Substitutions in a minibinder for the Replication factor C BRCT domain

The target was the BRCT domain of Replication factor C subunit 1 from Saccharomyces cerevisiae: GKPNCLLGLTIVFTGVLPTLERGASEALAKRYGARVTKSISSKTSVVVLGDEAGPKKLEKIKQLKIKAIDEEGFKQLIAGMPAEGGDGEAA

The starting design was a minibinder of 93 residues: SLDEYFTKAEREMIVEALEDLVDRLLQEFERNIYKISRRSAKRIIKRVADAFLEIAKLDKKLREEIEFIYDSAKESIDEIFKRYGLEGNDDNQ

This is the structural model for those sequences.
Amino acid sequence: GKPNCLLGLTIVFTGVLPTLERGASEALAKRYGARVTKSISSKTSVVVLGDEAGPKKLEKIKQLKIKAIDEEGFKQLIAGMPAEGGDGEAA
Amino acid sequence: SLDEYFTKAEREMIVEALEDLVDRLLQEFERNIYKISRRSAKRIIKRVADAFLEIAKLDKKLREEIEFIYDSAKESIDEIFKRYGLEGNDDNQ
Repeated sequence: GKPNCLLGLTIVFTGVLPTLERGASEALAKRYGARVTKSISSKTSVVVLGDEAGPKKLEKIKQLKIKAIDEEGFKQLIAGMPAEGGDGEAA
Repeated sequence: SLDEYFTKAEREMIVEALEDLVDRLLQEFERNIYKISRRSAKRIIKRVADAFLEIAKLDKKLREEIEFIYDSAKESIDEIFKRYGLEGNDDNQ
């Protein structure tokens, strides 16, 4: 991915991703310029959603209509491609 | 009316401050995962949330936002402890 390709984005990871461990996924997002938070907020640009995400986080994603993508969508985002997960859909 | 004491902008600033503080605390809990219990982490989050609820006592909309942040933070604590294999670590710390 291009340097700073995630600049200006605030990203939250929740649930279990198929291949990326949480520390690695967060470090990768930060490396490309994203602000990574543990909490979902109105400032959250995208949630990278894995399996077993908690019901309160899922409710917040839905309430705030935050874009949710899966691990593949996150990898596509770093590659400079549009993520396919749109509002609440896993790619 | 006690439904909306603060302006929208003021509520957003308070919510952002709480979200930032919660985020920093969650990072510290993870950094110190073997030194803090799940119960202690939740107690700290509760004390912070209670302080913000006192600020929000005249603003129902803000209280609802704080409550939601608090509930979500508790889920995050559970998720963090589970990732480190510590989901049963309630009682000794």

All structures and effects described here came from computational prediction, not from measurement.

The site was rich in positive charge. Helix 1 of the binder lay along the target loop containing T37, K38 and S41. Helix 3 crossed the target helix bearing K56, K57 and K60, then reached toward target T14, G15 and R22. Each design was built from and compared with the current lead, initially the starting sequence. Substitutions always refer to the binder.

With V22N/E79Q/R83W, the binder was predicted to bind less tightly, though with some doubt, and the starting design remained the lead. In helix 3, E79 had formed salt bridges with target R22 and K57 and hydrogen bonds with T14 and the G15 backbone. Neutral Q79 gave these up, resting on target G15 and bonding to the E52 backbone, while W83 took over the backbone bond to G15. Position 22 in helix 1 only grazed target S39 either way. The lost salt bridges were a plausible cost, but no substitution was tested separately.

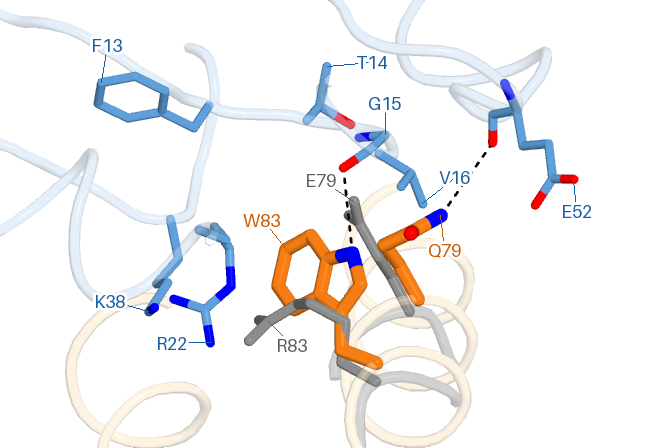
E79Q/R83W near target T14, G15, R22 and E52, with old side chains in gray, new ones in orange and target residues in blue. Here and below, any dashes link polar atoms that lie close in one sampled model; the text goes by what most predictions agree on, which may be fewer bonds.

Predicted affinity for the D23E variant went up, and it became the current lead. In helix 1, D23 had lain against target T37 and hydrogen-bonded to the K38 backbone. Glutamate kept those contacts, added packing against K38, and bonded to both the backbone and side chain of target S39. Its extra methylene probably let the same charge reach further along the loop.

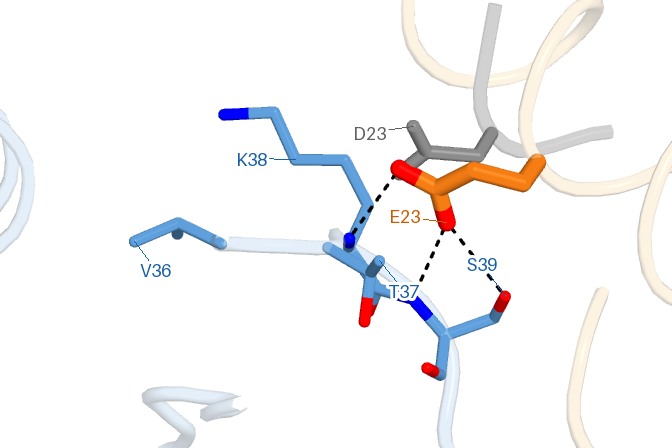
D23E beside target T37, K38 and S39.

Following D71E, computed affinity decreased relative to the current lead, and the change was dropped. D71 in helix 3 had packed against target K56 and formed a salt bridge with it, whereas E71 scarcely reached it. The charge was conserved, so the longer side chain seemed to fit less well in this setting.

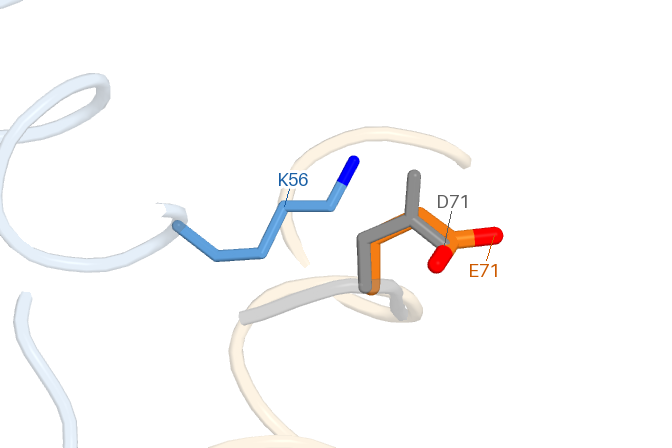
D71E beside target K56.

The predicted outcome of I69W/S76Y was a loss of binding, so neither was kept. In helix 3, I69 had brushed target K60 and S76 had hydrogen-bonded to target K57. The aromatic replacements touched more of the target: W69 met I40, S41 and K60, while Y76 met K38, S39 and K57 and bonded to the I40 backbone. However, the hydrogen bond to K57 disappeared, as did the salt bridge from binder D71 to target K56. The added bulk may have displaced useful polar contacts.

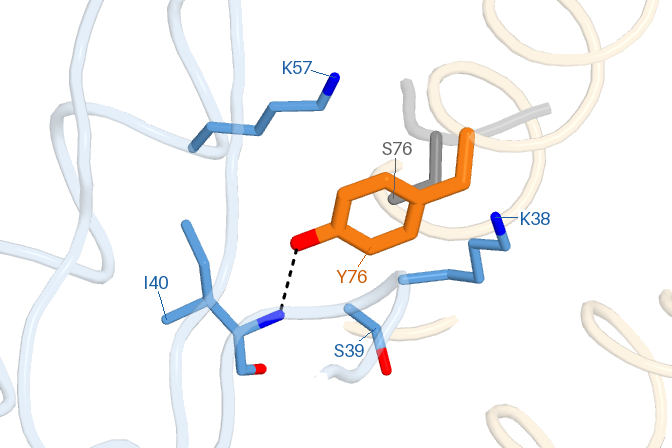
S76Y among target K38, S39, I40 and K57.

With E16Y/E23H/S76D, the modelled binder appeared to bind far less tightly, and the design was discarded. E16 in helix 1 had rested on target K43, E23 had gripped the target loop at K38 and S39, and S76 had bonded to target K57. The variant could not be placed reliably, leaving no new contacts to interpret. Removal of the E23 carboxylate was one possible cause.

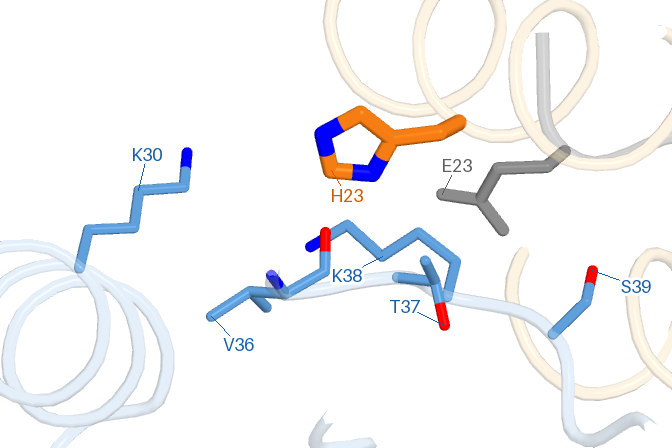
E23H with target T37, K38 and S39.

Predicted affinity for the E19L/L26N variant went down, leaving the current lead in place. Both positions were in helix 1. E19 had hydrogen-bonded to target S42, which a leucine side chain cannot do, and L19 simply lay against target S41 and K43. L26 had covered target K38 and S39, but N26 retained only K38. The binder also shifted, and its E23 lost the bond to the target S39 side chain, so the cost may have spread beyond the substituted residues.

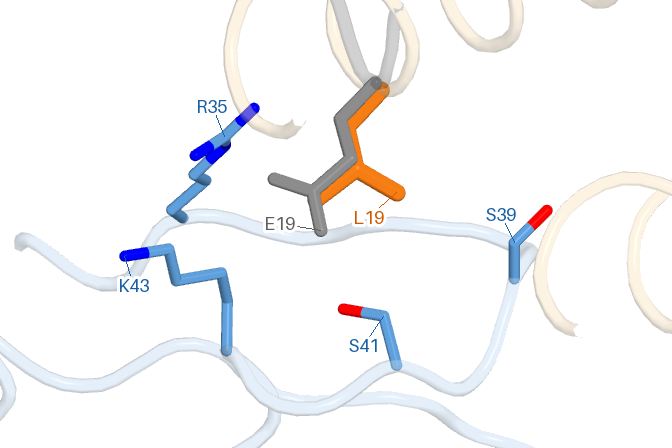
E19L near target S41 and K43, with the old binder overlaid on the new pose.

Computed affinity was roughly maintained following F68E, and the current lead stood. F68 in helix 3 had lain across target E59, K60 and Q63. Glutamate replaced that packing with a hydrogen bond to Q63, and binder D71 lost its salt bridge to target K56. The aromatic ring thus seemed dispensable.

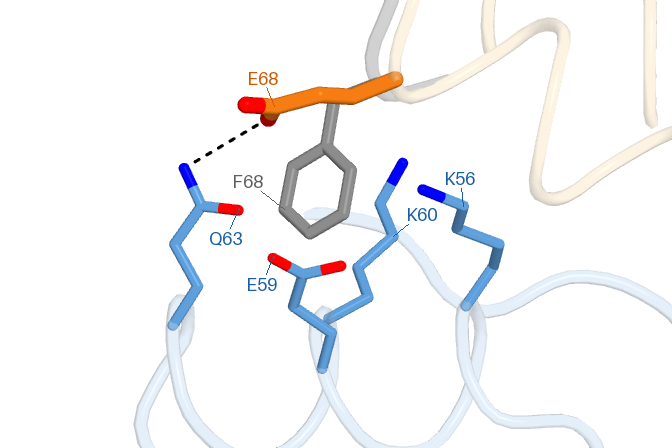
F68E facing target K56, E59, K60 and Q63.

The outcome of D71Q was no real change in predicted binding, and it was not adopted. Glutamine still leaned on target K56, though without a salt bridge. Set beside D71E, which had nearly lost touch with that lysine, this suggested that packing mattered more than charge at position 71.

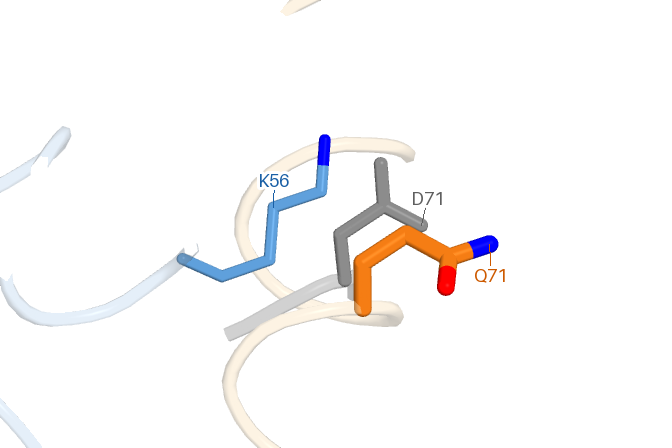
D71Q beside target K56.

With Q27E/E30T/F68T, the binder was predicted to bind much less tightly, and none was kept. In helix 1, Q27 had packed against target K38 and E30 had formed a salt bridge with it, while F68 had met the target helix around K60. No trustworthy arrangement emerged for the variant. Since F68E had been tolerated, the changes around K38 were reasonable suspects, although threonine at 68 could also have contributed.

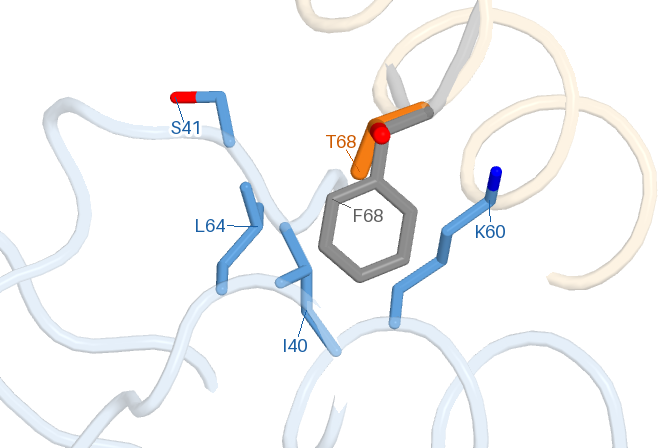
F68T near target I40, S41, K60 and L64, with the old binder overlaid on the new pose.

Predicted affinity for the E23H/L26S/S72Q variant fell sharply, and it was set aside. E23 and L26 had both held target K38 and S39, while S72 in helix 3 had only skimmed target K56, K57 and K60. The new complex was too uncertain to read. Both designs containing E23H had fared very poorly, consistent with a need for the carboxylate, but neither isolated it.

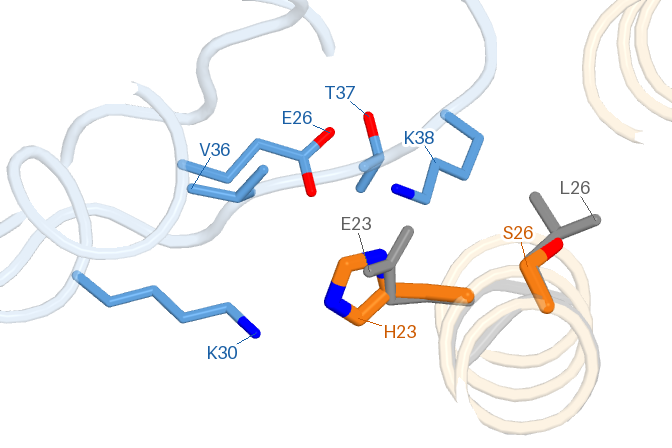
E23H/L26S near target V36, T37 and K38, with the old binder overlaid on the new pose.

Following R83N, computed affinity increased greatly, and this design became the current lead. R83 in helix 3 had rested on target R22, putting its positive charge close to both R22 and K38 of the target. Asparagine kept the contact with R22 without the charge. Relief of repulsion was the likeliest explanation, since no new bond appeared.

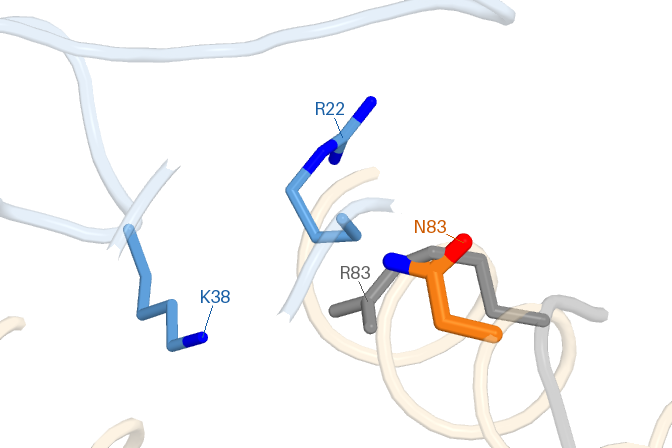
R83N beside target R22 and K38.

The predicted outcome of E75V/N83W was a large loss of binding, and both were rejected. E75 in helix 3 had nestled against target G54, P55 and K56 and hydrogen-bonded to the backbone of K56 and K57. A carboxylate suits the start of a helix, where backbone amides lack partners. Valine could not make those bonds and touched only K57. W83 kept contact with target R22 and added G23. Losing the backbone bonds probably hurt, though the tryptophan may have shared the blame.

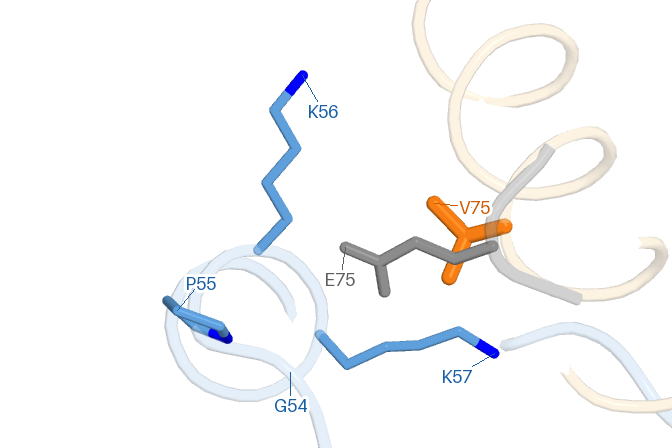
E75V against target G54, P55, K56 and K57.

With L26D, the modelled binder appeared to bind less tightly, so leucine stayed. Aspartate still touched target K38 and gained a hydrogen bond to S39, but neighbouring binder E23 lost its packing against K38 and its bond to the S39 backbone. The new polar group may have disturbed E23, which had also lost a bond in the design containing L26N.

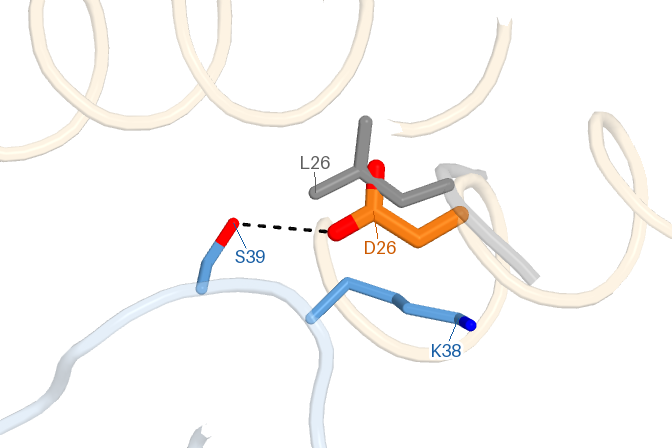
L26D beside target K38 and S39.

Predicted affinity for the E30Y/S72W variant dropped steeply, and the current lead was unchanged. Binder E30 had paired with target K38 despite lying near the like charge of target E26, and S72 had sat at the edge of target K56 and K57. The prediction gave no dependable placement. A lost salt bridge or crowding by tryptophan could have been responsible.

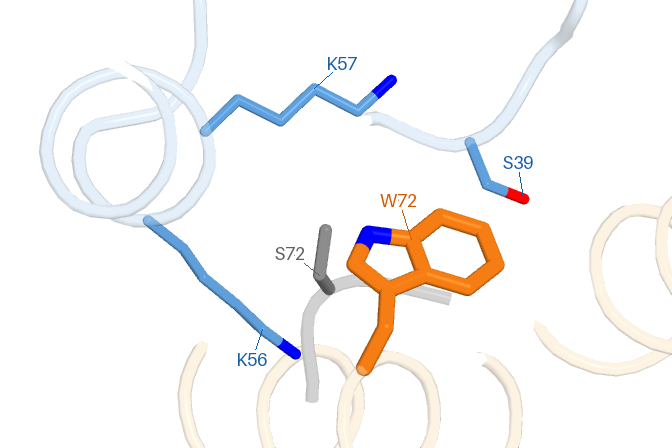
S72W with target S39, K56 and K57.

Computed affinity decreased following Q27D/L58N/S76D, and the design was not retained. D27 replaced packing against target K38 with a salt bridge. D76 exchanged serine's hydrogen bonds to target K57 and the K38 backbone for a salt bridge to K57 and contact with S39. Position 58, in a binder loop, made no consistent contact in either form. Elsewhere, binder E19 and D71 lost their salt bridges to target K60 and K56, respectively. These mixed changes did not clearly explain the result.

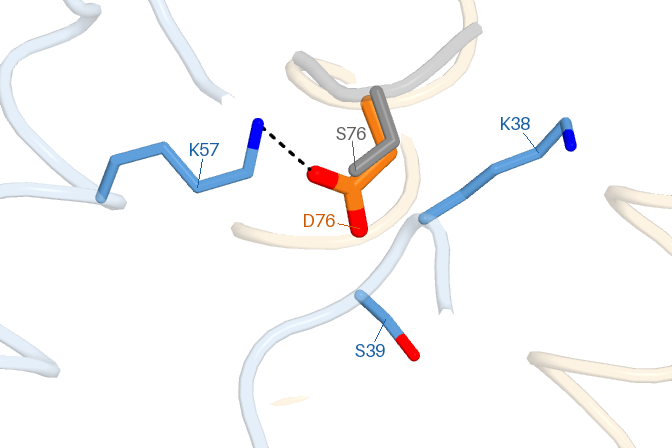
S76D among target K38, S39 and K57.

The outcome of D71E/S76D was a slight gain in predicted binding, and both entered the current lead. D76 again paired with target K57 and touched S39, while E71 gave up the salt bridge to target K56 but this time stayed packed against it. D71E alone had been unfavorable, so D76 may have supplied the benefit. However, the lead had acquired R83N in between, and S76D was never tested alone.

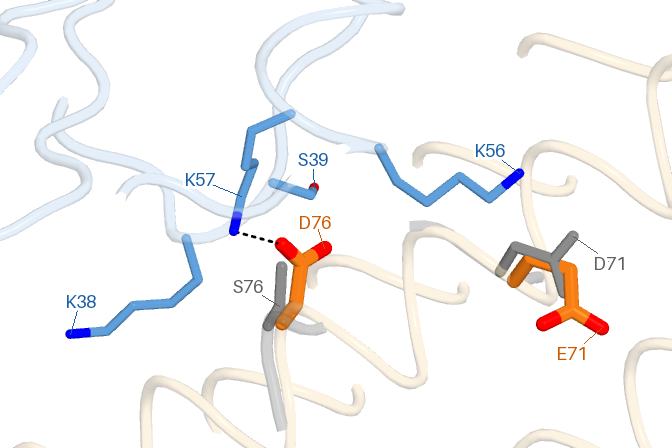
D71E/S76D with target K38, S39, K56 and K57.

With E75G, the binder was predicted to bind less tightly, and glutamate was retained. Glycine made no lasting contact, giving up the packing along target G54 to K56 and the backbone bonds to K56 and K57. Binder F68 and E71 also came away from K56. This single substitution supported a role for E75 as an anchor, although glycine can also destabilize a helix.

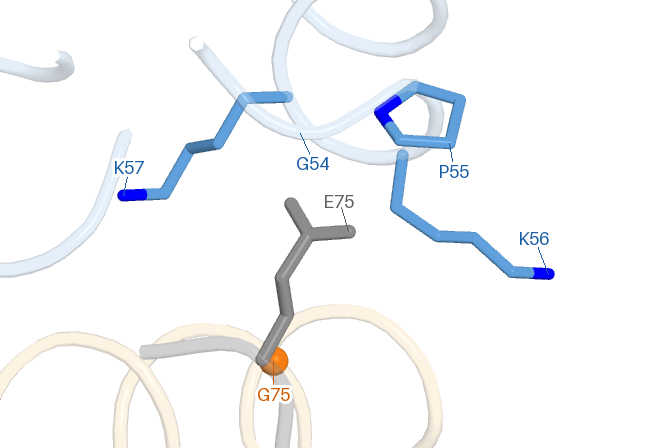
E75G opposite target G54, P55, K56 and K57.

Predicted affinity for the F68L/I69T/I80M variant went up, making it the current lead. All three positions lay in helix 3. L68 preserved the packing against target K56, E59 and K60, and T69 turned a glancing contact with K60 into a hydrogen bond. M80 had less contact with target K38 than I80 had. Binder E19 also regained hydrogen bonds to target S42 and a salt bridge to K60. The polar contacts around K60 may have explained the gain, but no single substitution could be credited.

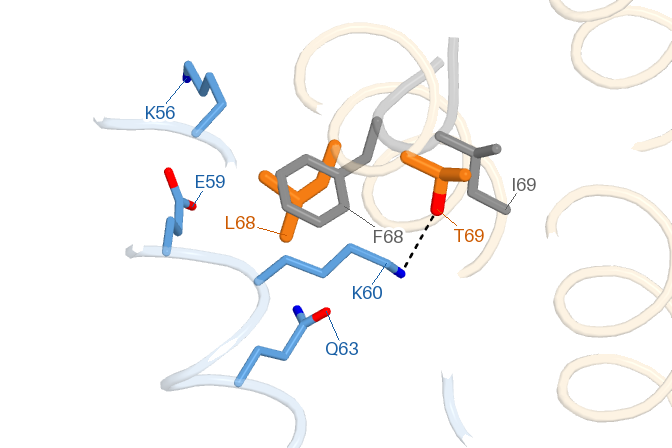
F68L/I69T facing target K56, E59, K60 and Q63.

That design was the best overall. It carried D23E/F68L/I69T/D71E/S76D/I80M/R83N, had a confidently modelled interface, and was predicted to bind far better than the start.

Its sequence was: SLDEYFTKAEREMIVEALEDLVERLLQEFERNIYKISRRSAKRIIKRVADAFLEIAKLDKKLREEIELTYESAKEDIDEMFKNYGLEGNDDNQ

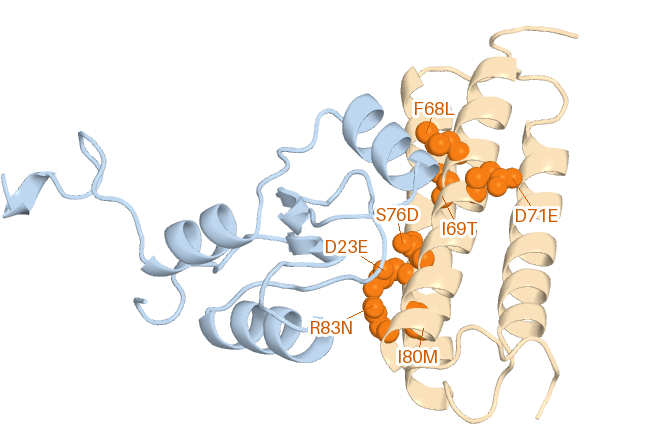
The whole final complex, with the target in pale blue, the binder in pale orange and side chains that differ from the start as orange spheres.

Taken together, the predictions favored a binder whose acidic side chains reached the target's backbone as well as its basic residues. The clearest cases were glutamate at 23, for the target loop at K38 and S39, and glutamate at 75, for the backbone of target K56 and K57. Binder E19, E30, D76 and E79 added salt bridges to target K60, K38, K57 and R22, though these positions were only changed in combination. Leucine was preferred to aspartate at 26, and neutral asparagine was strongly preferred to arginine at 83. Position 71 seemed to need a side chain that stayed against target K56, position 68 did not need a ring, and a small hydrogen-bonding residue fitted at 69. The predictions argued against placing positive charge near target R22 and K38, removing the anchoring carboxylates and, less certainly, introducing large aromatics at 69, 72 or 76.